A lone tryptophan stood among the largely charged residues of the site on the target, a bacterial DUF4276 family protein. The binder was a nanobody, numbered sequentially rather than by an antibody scheme. All structures and binding effects were computed estimates, not measurements.

Target sequence: MSMRRVMIVLLCEDSQHESFIRRFLKTMGWDTRQMRIEKSPFARGSAEQWVRRRFPVEIQACRSRRTKASTMLVAMVDGDNKNPDERIRELAVECEQKNISFRDNQEPVAIAVPCRNIETWIRYLDGEQVNEDEVYPKFDHERTCRVAVARLAGLCRAEGLPGDAPSALKLACDEYNRRIRPVGR

Starting nanobody: QVQLVESGGGLVQAGGSLRLSCAASGFTFSTNNMRWYRQAPGKEREWVAAIDSRGDFTYYADSVKGRFTISRDNAKNTVYLQMNSLKPEDTAVYYCNVEIVDEDDDITDYWGQGTQVTVSA

In round 1, V101S with D105V was predicted to be unfavorable for binding. In the binder's CDR3, V101 had rested against target R22, while D105 had formed a salt bridge with target K26 and backbone hydrogen bonds with target R22 and R23. The pair removed a nonpolar surface and a complementary charge, and no reliable pose emerged.

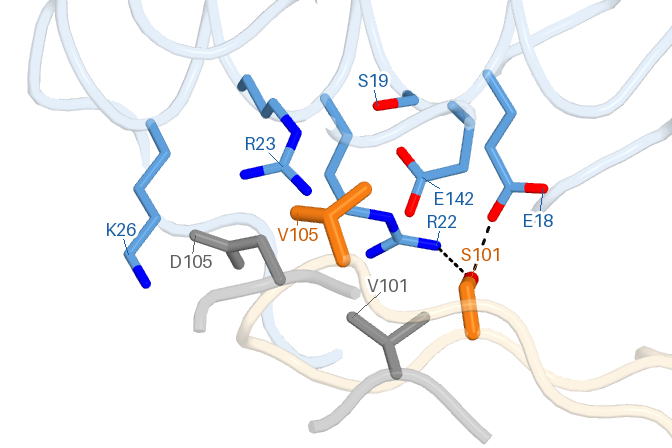
D105V and V101S near target R22, R23 and K26, with old side chains gray, new ones orange and target residues blue. In every panel, a dashed line is a polar contact in that particular model; a bond that most other predictions lack is treated as absent in the text.

In round 2, given E99N and D105W, predicted binding dropped sharply. CDR3 residue E99 had paired with target K39, despite lying near the like-charged target E18. Removing that salt bridge along with the one from D105 may have left the loop poorly anchored, and the binder could not be placed with confidence.

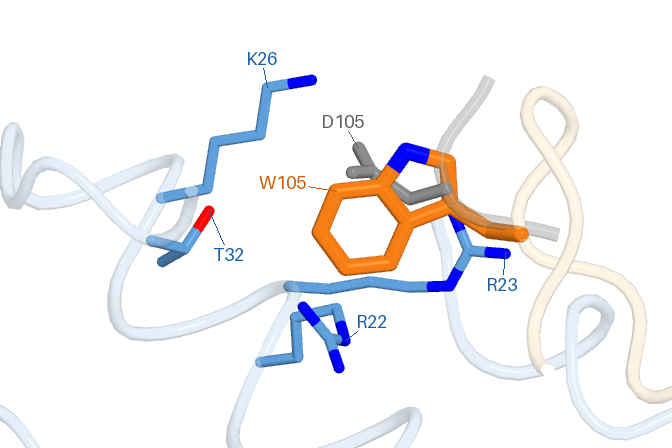
D105W beside target R22, R23 and K26.

Carrying D104L and D106Q in round 3, the binder was greatly impaired in predicted binding. In CDR3, D104 had made a backbone hydrogen bond to target R23, and D106 had formed salt bridges with target R23, R143 and R146. The pose became uncertain, plausibly because neutral residues could not match this arginine cluster.

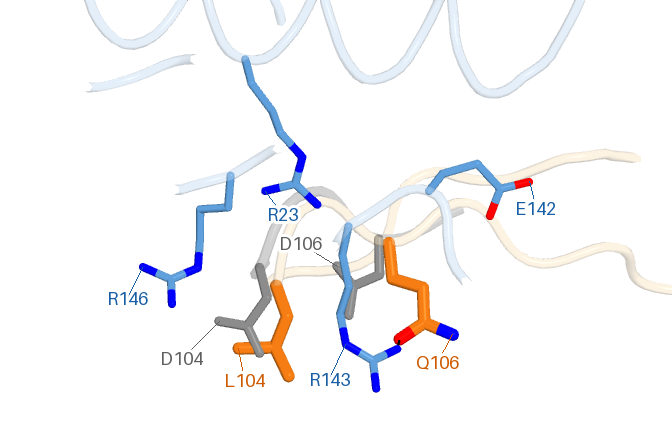
D106Q and D104L near target R23, R143 and R146.

Where A50V and D105Q were made, in round 4, modelled affinity climbed. The CDR2 valine reached target P41, whereas alanine had made no steady contact. Q105 gave up the salt bridge to target K26 but still lay against it, kept the backbone bonds and added a hydrogen bond to target R22. A charge at 105 thus appeared dispensable. Both substitutions were carried forward.

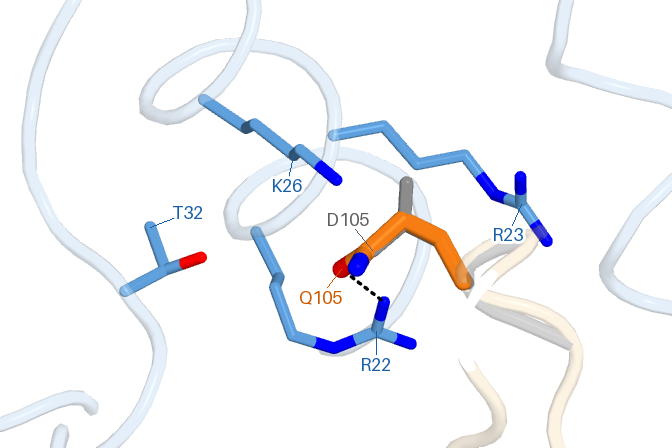
D105Q beside target R22, R23 and K26.

In round 5, the computed outlook for E99I with D104S was strongly negative. Isoleucine could not reproduce the salt bridge to target K39, and serine removed another CDR3 charge near target R23. No dependable pose remained to separate their effects.

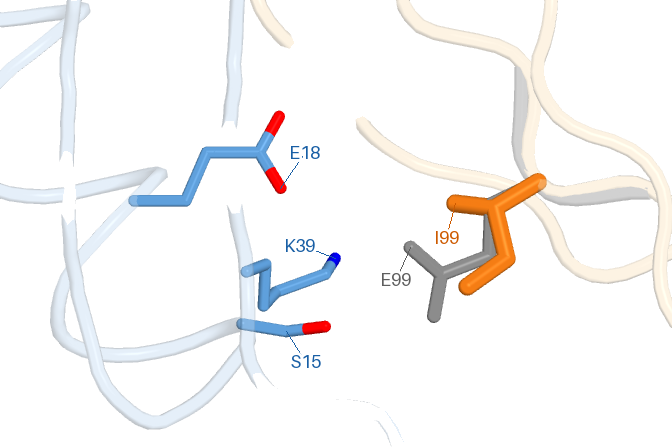
E99I, laid onto the earlier design's pose, near target S15, E18 and K39.

The Y59K and I107T variant of round 6 was predicted to bind less tightly than the best design so far. Y59, in CDR2, had touched target P41 and W50 and hydrogen-bonded to target R54; lysine instead met target F42. In CDR3, threonine exchanged the packing of I107 against target S15, E18 and E142 for hydrogen bonds to S15 and E142. The pose shifted and framework W47 left target P41 and F42, suggesting that the new polar contacts did not repay the lost packing.

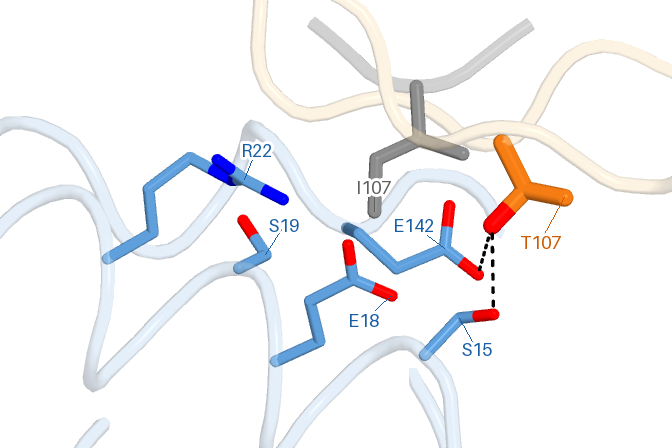
I107T among target S15, E18 and E142.

In round 7, N32Q with Y59H was predicted to favor binding. Position 32, in CDR1, had no steady contact before or after. H59 leaned against target R54, without tyrosine's hydrogen bond or its contacts with target P41 and W50. Binder V50 also left target P41, and Q105 lost its backbone bond to target R22. The contacts did not explain the gain. Both substitutions were retained.

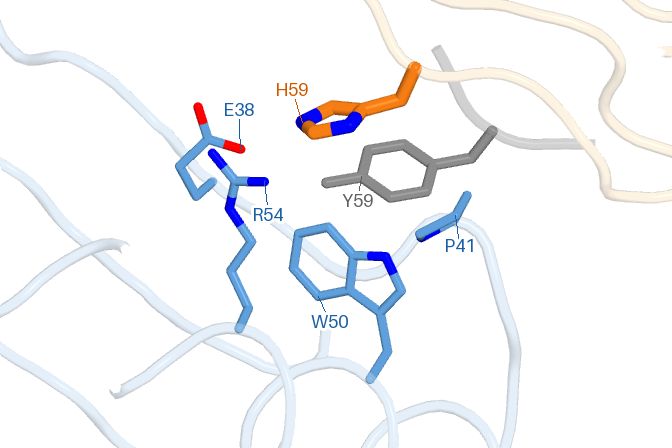
Y59H near target E38, P41, W50 and R54.

In round 8, given V50A and T108Q, predicted binding rose. Neither position 50, now restored to alanine, nor CDR3 position 108 touched the target steadily before or after. Binder Q105 regained its backbone bond to target R22 and I107 gained contact with target S15, while D106 lost its salt bridge to target R146. Any benefit was probably indirect, perhaps through the seating of CDR3. This became the best design so far.

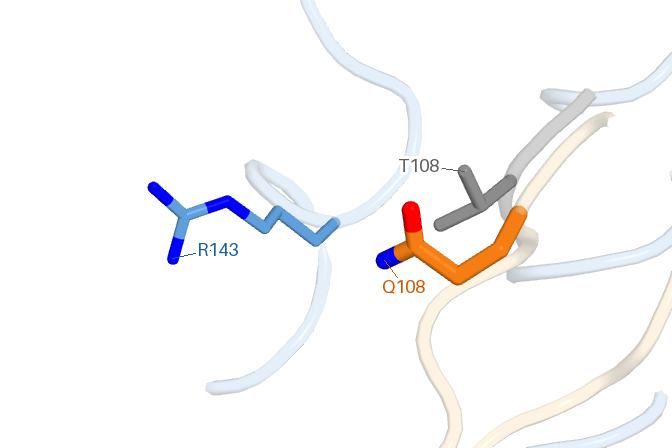
T108Q with target R143.

Carrying F57L and I107M in round 9, the binder was severely impaired in predicted binding. The CDR2 ring of F57 had lain against target R36, a pairing that can offer cation–π attraction, which leucine cannot. Methionine replaced the branched I107 beside target S15, E18 and E142 with a more flexible chain. No credible pose was obtained.

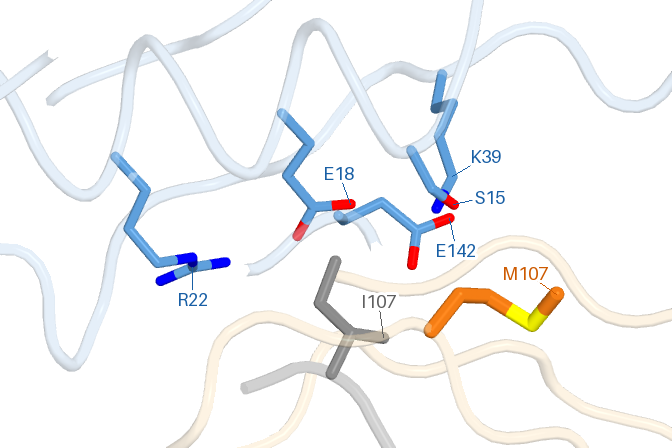
I107M near target S15, E18 and E142.

Where R35K and I107T were made, in round 10, modelled affinity slipped. The CDR1 lysine avoided the like-charge approach of binder R35 to target K39 but made no steady contact. T107 kept the backbone bond to target E142 and added another hydrogen bond there, yet lost isoleucine's packing, which may have mattered more. Neither substitution was kept.

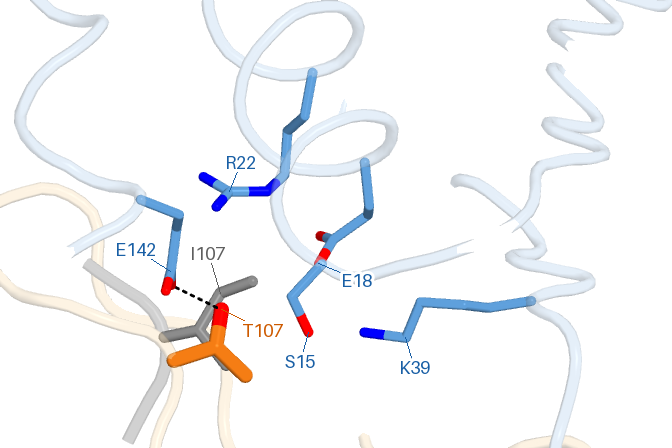
I107T near target S15, E18 and E142.

In round 11, the computed outlook for D52G with I107T was strongly negative. D52, in CDR2, had rested against target R36, whereas glycine only grazed target E38. T107 touched target S15 and bonded to target E142 but no longer met target E18. The pose shifted, parting binder F57 from target R36 and W47 from target P41, so D52 may have helped to seat CDR2.

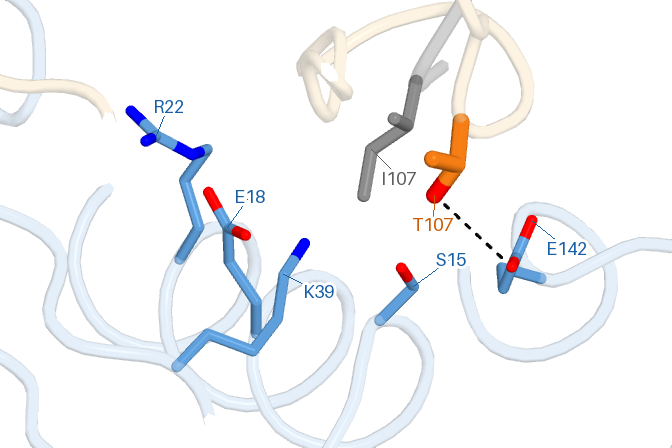
I107T alongside target S15, E18 and E142.

The N33Q and R35K variant of round 12 was expected to bind less tightly than the best design so far. N33, in CDR1, had hydrogen-bonded to the backbone of target I37; the longer glutamine bonded instead to target E38 and the backbone of target K39. K35 again made no steady contact. The binder shifted, losing the packing of W47 and F57, which the new bonds apparently did not offset.

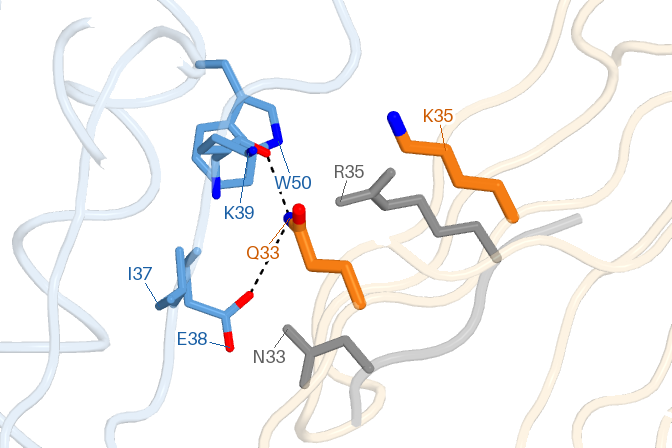
N33Q and R35K near target I37, E38 and K39.

In round 13, H59S with I107L was predicted to be highly unfavorable. H59 had by then been hydrogen-bonded to target E38 and in contact with target W50 and R54; serine turned to target P41 and F42, from which binder W47 withdrew as the pose shifted. Leucine preserved the contacts of I107, which pointed to the missing ring at 59 without proving it responsible.

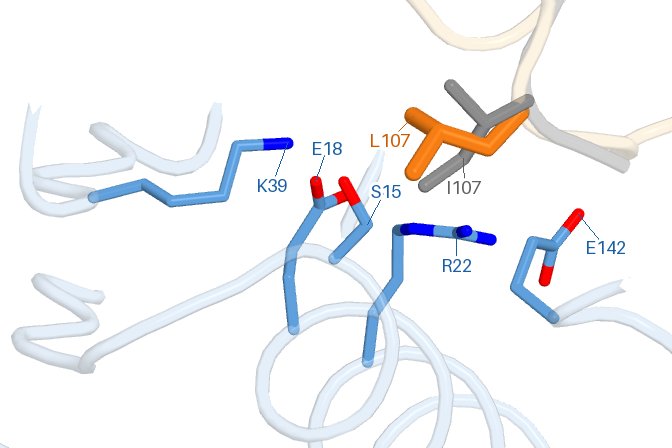
I107L among target S15, E18 and E142.

In round 14, given F57L and D106S, predicted binding fell steeply. The binder adopted a different pose, with L57 against target F42 and W50 instead of R36. S106 only brushed target R23 and T144, lacking aspartate's salt bridge to R23 and its contact with target R143. Either loss could have displaced the binder.

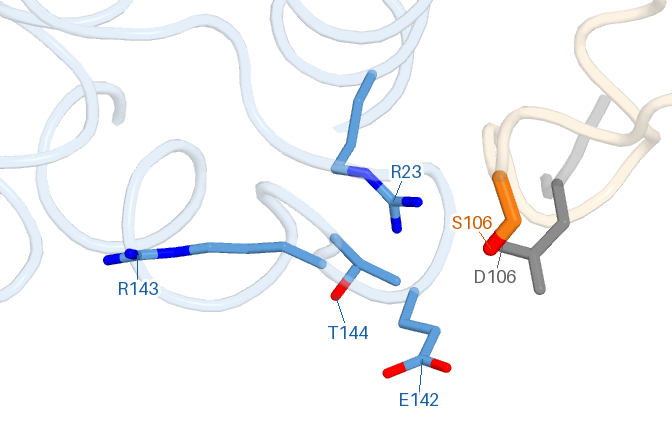
D106S near target R23, R143 and T144.

Carrying Q105W and D106Q in round 15, the binder was impaired in predicted binding. W105 lay along target R22, R23 and K26, but its backbone bonded to target S19 instead of the arginines. Q106 lost the salt bridge to target R23 and merely skimmed target H141, E142 and T144. The pose was different, consistent with an anchoring role for D106.

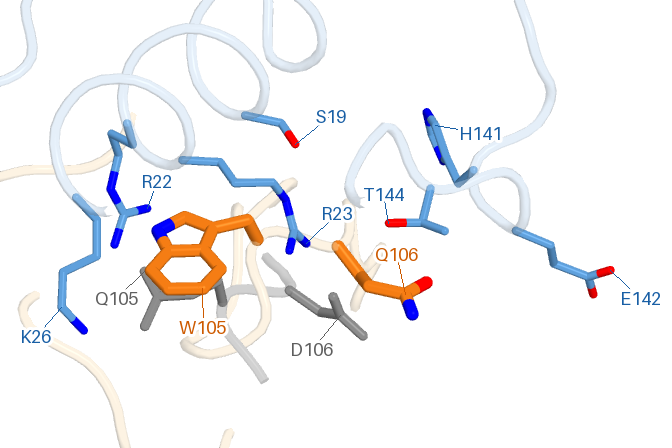
Q105W and D106Q near target S19, R22, R23, K26 and E142.

The round 8 design, carrying N32Q, Y59H, D105Q and T108Q, was the best overall. Its predicted binding was far better than that of the start, with a moderately confident interface.

Final nanobody: QVQLVESGGGLVQAGGSLRLSCAASGFTFSTQNMRWYRQAPGKEREWVAAIDSRGDFTHYADSVKGRFTISRDNAKNTVYLQMNSLKPEDTAVYYCNVEIVDEDQDIQDYWGQGTQVTVSA

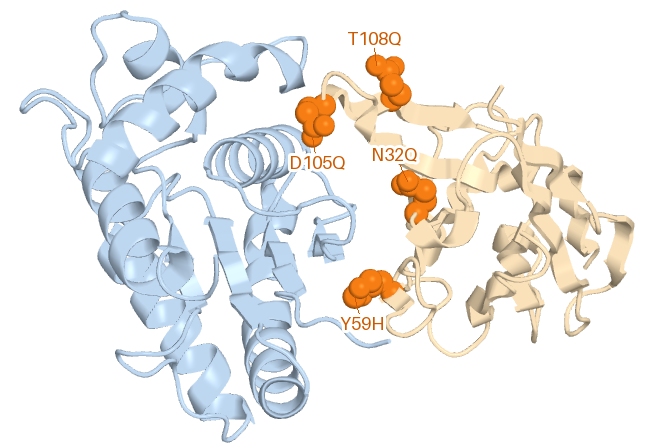
The final complex, with the target pale blue, the binder pale orange and side chains that differ from the start as orange spheres.

Substitutions always came in pairs, so individual preferences remained inferences. In CDR3, the predictions favored acidic residues at 99 and 106, facing target K39 and R23, and retention of V101 and D104 beside target R22 and R23. They also favored glutamine at 105 along target R23 and K26, and isoleucine at 107 against target S15, E18 and E142. Elsewhere, they favored a short amide at binder 33 for the backbone of target I37, aspartate at 52 and an aromatic ring at 57 against target R36, histidine at 59 by target W50 and R54, and framework W47 over target P41 and F42. They disfavored neutralizing binder E99 or D106, removing the rings at 57 or 59, and trading established packing for extra hydrogen bonds.